The target was a thioredoxin domain-containing protein from Gamasina mites, possibly just one domain of it. The site centered on a charged helix and its flanking loops. Every structure and binding effect described here came from computation, and none was measured.

Target: MPMFRTCFFSAISAFRRSVNAPTPLNSYRNVSVTAWRADMFTIQDENDFKEKVLKSDKPVVVNFKATWCGPCKLLTPRLEKIMDSRNSSMHFAKVDIDDNAELAMEFSIDAVPAILTFKGGKLVDKVIGSKDDDQLIALVDKLK

Starting antibody Fv: VH: EVQLQESGAELMKPGASVKISCKATGYTVTSHFLEWIKQRPGHSLEWIGEIYTDLGLIYYNEKVKGKVTFTADASSNTAYMQLSSLTSEDSAVYYCARGGSAFEYWGQGTTLTVSS VL: DIELTQSPATLSVTPGDSVSLSCRASQSVSDSLHWYQQKSHESPRLLIKYVSQSLSGIPSRFSGSGSGTDFTLSINSVETEDFGVYFCQQSKSQTNTFGGGTKLDIK

Computed backbone of the complex, before any changes:
Amino acid sequence: MPMFRTCFFSAISAFRRSVNAPTPLNSYRNVSVTAWRADMFTIQDENDFKEKVLKSDKPVVVNFKATWCGPCKLLTPRLEKIMDSRNSSMHFAKVDIDDNAELAMEFSIDAVPAILTFKGGKLVDKVIGSKDDDQLIALVDKLK
Amino acid sequence: EVQLQESGAELMKPGASVKISCKATGYTVTSHFLEWIKQRPGHSLEWIGEIYTDLGLIYYNEKVKGKVTFTADASSNTAYMQLSSLTSEDSAVYYCARGGSAFEYWGQGTTLTVSS
Amino acid sequence: DIELTQSPATLSVTPGDSVSLSCRASQSVSDSLHWYQQKSHESPRLLIKYVSQSLSGIPSRFSGSGSGTDFTLSINSVETEDFGVYFCQQSKSQTNTFGGGTKLDIK
């Protein structure tokens, strides 16, 4: 299967745990209608991932992506739509791999887009590359 | 139903070590964060740290570095906290709790008394 | 560490009164703020998680509000069983911290 819809990256910078700058605290989406959502969020750092994904009471669908990744720009909105109809029973988390290289390394994310699913803090599924809506729905509904 | 049962009260001498147990029923203790919390008489709650055994994650409060060690045993579904080099400041009630970000399920507490 | 300051330290009320307990964080904890009740000789009991989320089995007279650094636990029409100490806890940082507590006494 050709991997033309997958963006590869090097995670070597993830070995550098140098903390020279404060953690960004205010990464709200600039969407006038959806100013705040507890069920859909962007992961800020490793502790944010621990709190919102690993310690979540609800299943979490996690989309690893990057701003330079063309296929990510197509997948993320489709996944948001699928997750919006399920927002009472599960969460949707987005992880930019350039902001969270250590998480990408921890879960062996060497290409984006990637989708990881969690239930009870355990990894359930990991899929790499673009998927059609039927595949996404099946992936998400397995968490039910 | 989720339940956490801690070991019984301990009376210890200064300088000794003690191991407090927390047996889980209704879920697998190694597949969730387990929290440890200290409460000295008349004081607030102090978070000691947490362990998620299956993910290899252990976090200790900086204040207890070198004092505590967390382990868990999957076969008995039991978590443990060991305290070393005991002093009178270690006299407290020790709780285990199942960790979300909020702690919904708590053990009954283990009273540790360190006589000086 | 994120310090949580609770006020007042003690609050004396008549049954039927409505009260508000304050928790102030030394820096923003966003919505990662939770409330507990502890009665004498008992383990803490989770009342409210994530500022305002109710839990099954907790009376509806308990509610939470606030954001960022300033948070409130409200008890509408206090009952005699509400005696105890109330703690806030933050989970925003890697090191969880608790407030010093507010003791609720009934007069």

Numbering is sequential along each chain. HC and LC mark the antibody's heavy and light chains, and residues without either label belong to the target. Each step was compared with the parent, the best design up to that point.

Initially, HC Phe33 lay against Lys50, Leu54 and Lys55, while HC Glu35 and HC Glu50 paired with lysines on that helix. HC Asp54 formed a salt bridge with Lys122.

## Step 1: LC S32D + S91G

LC S32D + S91G was predicted to be strongly deleterious. Both serines had hydrogen-bonded to Glu51, and the variant had no reliable binding pose. Placing an aspartate beside that glutamate may have caused repulsion, though the glycine could also have contributed.

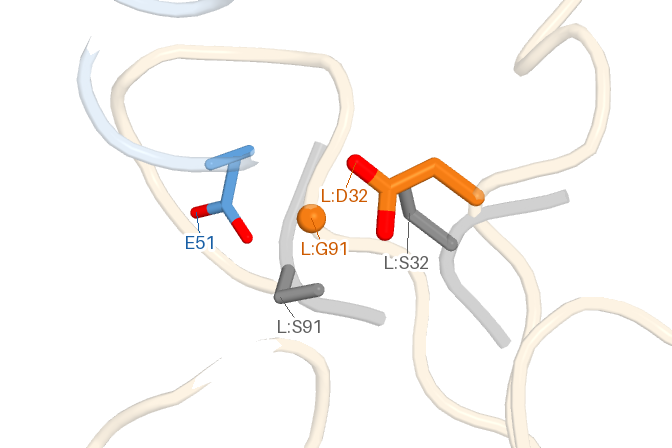
LC S32D + S91G near Glu51, with old side chains in gray, new ones in orange and target residues in blue. Dashes in these pictures mark polar contacts in a single prediction; the text follows the consensus of the predictions, so the two can differ.

## Step 2: HC D54E + LC S91V

HC D54E + LC S91V outperformed the parent in silico and replaced it. The longer HC Glu54 kept the Lys122 salt bridge and also packed against that lysine. LC Val91 rested on Glu51 and hydrogen-bonded through its backbone to Asn47. The pose shifted and LC Ser32 also lost its bond to Glu51, so neither light-chain serine bond appeared essential.

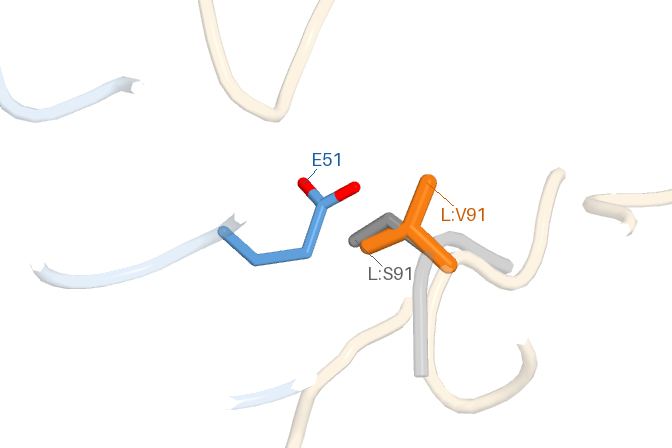
LC S91V beside Glu51, with the old binder superimposed on the new pose.

## Step 3: HC E35Q + E54I

With HC E35Q + E54I, the antibody was predicted to bind much worse. The glutamates had formed salt bridges with Lys55 and Lys122, respectively. No dependable pose emerged without them, suggesting that at least one of these charge pairs mattered.

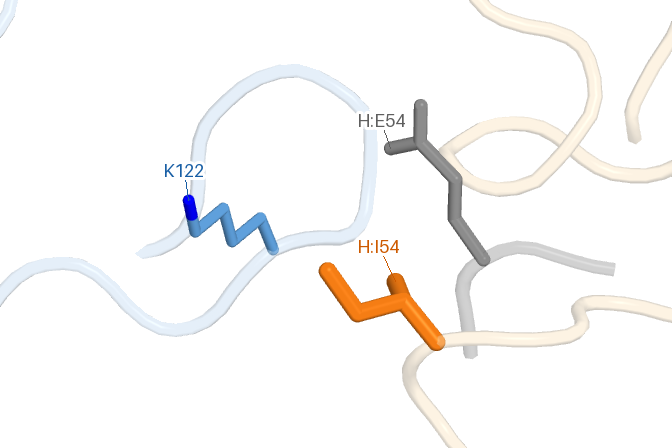
HC E54I next to Lys122.

## Step 4: HC S31R + F33W

HC S31R + F33W was computed to be unfavorable. HC Ser31 had only grazed Gly120, and the arginine found no stable partner. HC Trp33 still packed on Lys50 and Lys55, but traded the phenylalanine's packing on Leu54 for a hydrogen bond to its backbone as the pose moved. That lost hydrophobic contact, or the extra positive charge near a lysine-rich surface, might explain the decline.

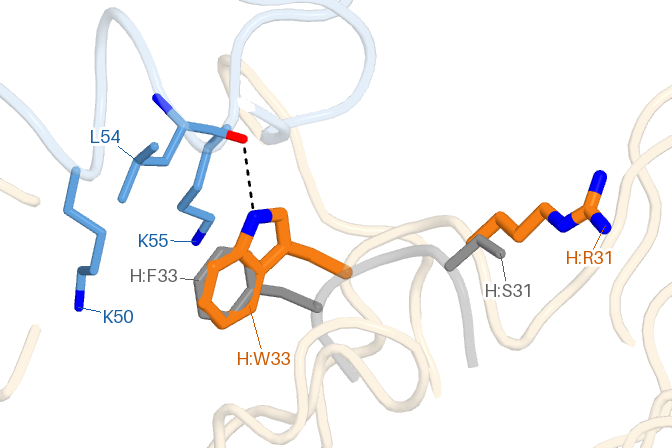
HC S31R + F33W with Lys50, Leu54 and Lys55.

## Step 5: HC S101W

HC S101W was predicted to be highly beneficial and was carried forward. The serine in CDR-H3 had hydrogen-bonded to Glu51. Tryptophan instead packed against Phe41, Lys52, Ser56 and His91, hydrogen-bonded to the backbone of Lys52, and made a main-chain hydrogen bond with Lys55.

Its broad indole ring probably filled space that serine could not reach, while also offering a hydrogen-bond donor. In the adjusted pose, LC Lys92 gained a hydrogen bond to Gln44, although HC Glu50 came close to the like-charged Glu51.

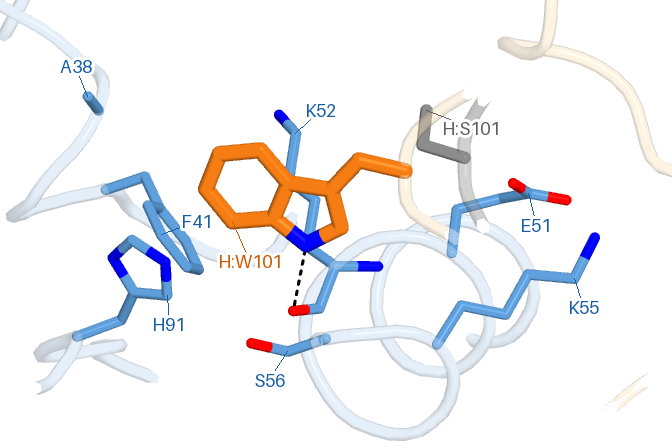
HC S101W among Phe41, Glu51, Lys52, Lys55, Ser56 and His91.

## Step 6: HC W101Y + LC Y50E

HC W101Y + LC Y50E underperformed badly in silico. In a shifted pose, HC Tyr101 kept the main-chain bond with Lys55 but packed on Glu51 instead of the tryptophan's four partners. LC Tyr50 had rested on Lys52, whereas the glutamate merely brushed Ala38. Both losses of aromatic packing plausibly contributed.

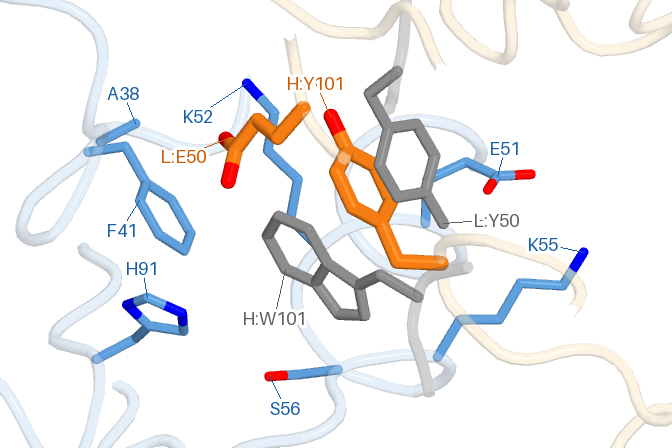
HC W101Y + LC Y50E with surrounding residues including Ala38, Phe41, Glu51, Lys52 and His91.

## Step 7: HC W101N + LC Q53W

The pair HC W101N + LC Q53W was computed to be very unfavorable. The small, polar HC Asn101 made only glancing contact with Glu51 and Lys55, and HC Tyr59 left Lys50 as the binder moved. LC Trp53 packed on Ala38, which the glutamine had only skimmed, but this apparently could not make up for the missing CDR-H3 ring.

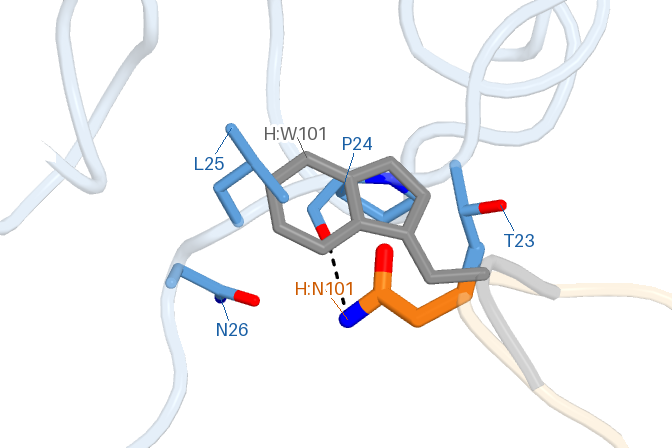
HC W101N with Thr23, Pro24, Leu25 and Asn26, the old binder overlaid on the new pose.

## Step 8: HC G100P

On its own, HC G100P was predicted to bind far worse. The glycine had only lightly touched Glu51 and Lys55, yet proline left no credible pose. Proline restricts the backbone and lacks an amide hydrogen, so it may have distorted the loop that positioned HC Trp101.

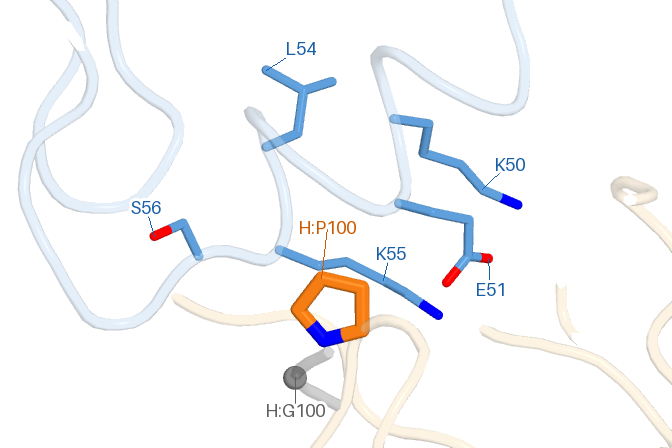
HC G100P near Lys50, Glu51, Leu54, Lys55 and Ser56, with the variant placed on the parent's pose.

## Step 9: HC L57R + LC K92R

HC L57R + LC K92R was computed to be favorable and became the parent. HC Leu57 had scarcely reached Leu54, whereas arginine packed against it and formed a salt bridge with Glu106. LC Arg92 kept the lysine's bonds to Gln44 and Asn47, adding packing on Gln44 and a salt bridge with Asp45. Arginine's reach and broad charged tip seemed to suit these acidic edges, though the credit could not be divided between the mutations.

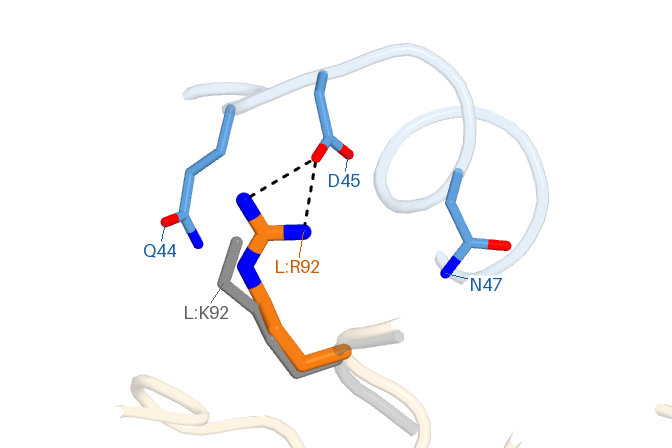
LC K92R with Gln44, Asp45 and Asn47.

## Step 10: HC W101I + LC R92S

HC W101I + LC R92S was predicted to be severely deleterious. Isoleucine only grazed Glu51, Lys55 and Asp57, suggesting that a branched hydrophobe was a poor substitute for the flat indole. LC Ser92 retained the backbone bond to Asn47 but lost Gln44 and Asp45. The binder also shifted, taking LC Tyr50 off Lys52.

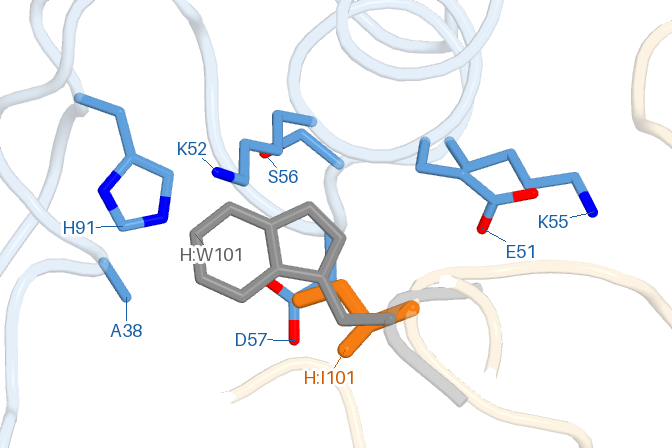
HC W101I near Glu51, Lys52, Lys55, Asp57 and His91.

## Step 11: HC L55V + G100P

In silico, HC L55V + G100P greatly underperformed the parent. HC Leu55 had made slight contact with Gly121 and Lys122, and HC Gly100 with Glu51 and Lys55. The variant yielded no trustworthy pose. Since proline alone had done the same, this said little about valine.

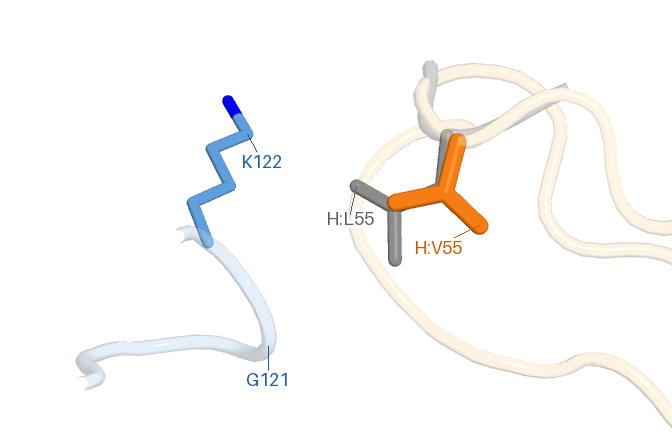
HC L55V near Gly121 and Lys122, with the variant overlaid on the parent's pose.

## Step 12: HC Y59W + A102G

The design with HC Y59W + A102G was predicted to bind better, and both mutations were kept. HC Tyr59 had packed on Lys50, but the tryptophan had no persistent target contact. Neither alanine nor glycine at HC 102 had one either, so the contacts did not explain the gain.

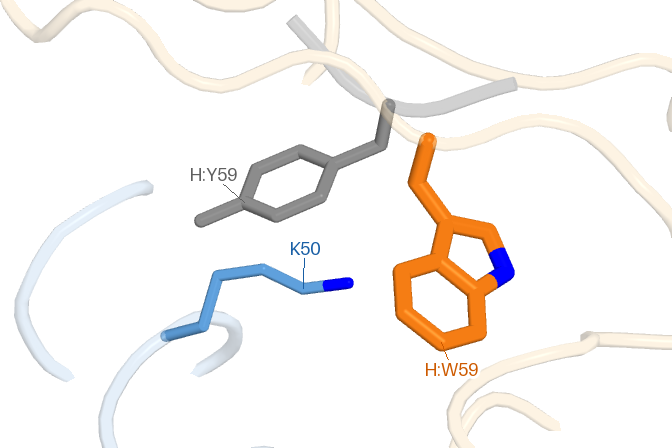
HC Y59W near Lys50.

## Step 13: HC R57L + LC Y50E

HC R57L + LC Y50E underperformed in silico. Restoring leucine exchanged the Glu106 salt bridge and Leu54 packing for contact with Met3, and HC Glu54 stopped packing on Lys122. LC Tyr50 had lain against Trp36 and Lys52, while glutamate hardly reached the lysine. As in step 6, an opposite charge near Lys52 did not seem to replace the ring.

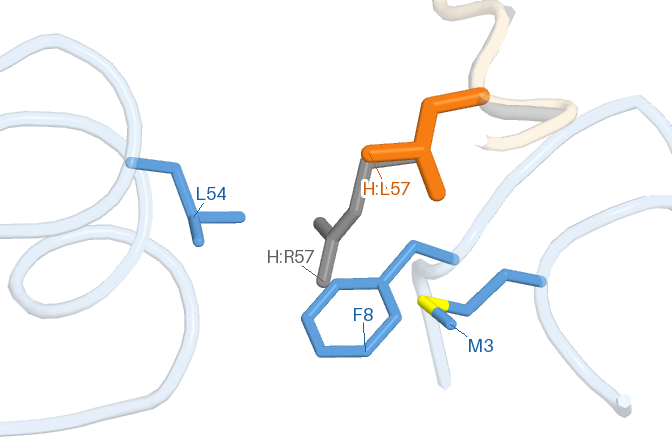
HC R57L with Met3, Phe8 and Leu54, the old binder superimposed on the new pose.

## Step 14: HC L55A + LC R92Y

HC L55A + LC R92Y was computed to be strongly unfavorable. HC Leu55 had made only marginal contacts, while LC Arg92 had engaged Gln44, Asp45 and Asn47. No convincing pose remained. Losing the arginine's charge pair was a plausible cause, but a structural role for the leucine could not be excluded.

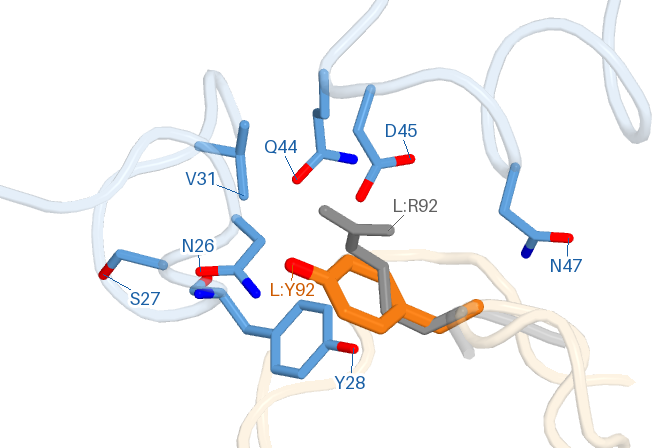
LC R92Y with residues including Gln44, Asp45 and Asn47, the variant placed on the parent's pose.

## The resulting design

The best design came from step 12 and carried HC D54E + L57R + Y59W + S101W + A102G and LC S91V + K92R. It was predicted to bind far better than the start, with a confidently modelled interface.

Final sequence: VH: EVQLQESGAELMKPGASVKISCKATGYTVTSHFLEWIKQRPGHSLEWIGEIYTELGRIWYNEKVKGKVTFTADASSNTAYMQLSSLTSEDSAVYYCARGGWGFEYWGQGTTLTVSS VL: DIELTQSPATLSVTPGDSVSLSCRASQSVSDSLHWYQQKSHESPRLLIKYVSQSLSGIPSRFSGSGSGTDFTLSINSVETEDFGVYFCQQVRSQTNTFGGGTKLDIK

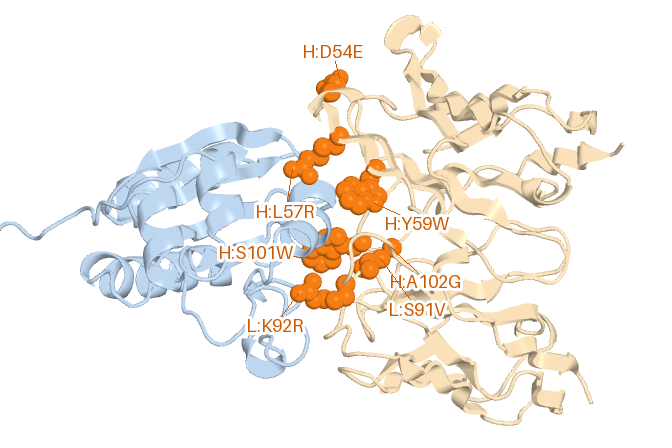
The final complex, with the target in pale blue, the binder in pale orange and side chains differing from the start as orange spheres.

## What the predictions favored

The clearest preference was for tryptophan at HC 101, against Phe41, Lys52, Ser56 and His91, with HC Gly100 beside it. Around that anchor, the predictions favored complementary charges: glutamates at HC 35, 50 and 54 facing Lys50, Lys55 and Lys122, and arginines at HC 57 and LC 92 reaching Glu106 and Asp45. Further packing came from aromatic HC Phe33 on the helix, LC Tyr50 on Trp36 and Lys52, and the small hydrophobic LC Val91 on Glu51.

The predictions argued against proline at HC 100 and smaller side chains at HC 101. Removing salt bridges, replacing LC Tyr50 with glutamate and putting aspartate at LC 32 also looked unwise, although those mutations were only tried in pairs.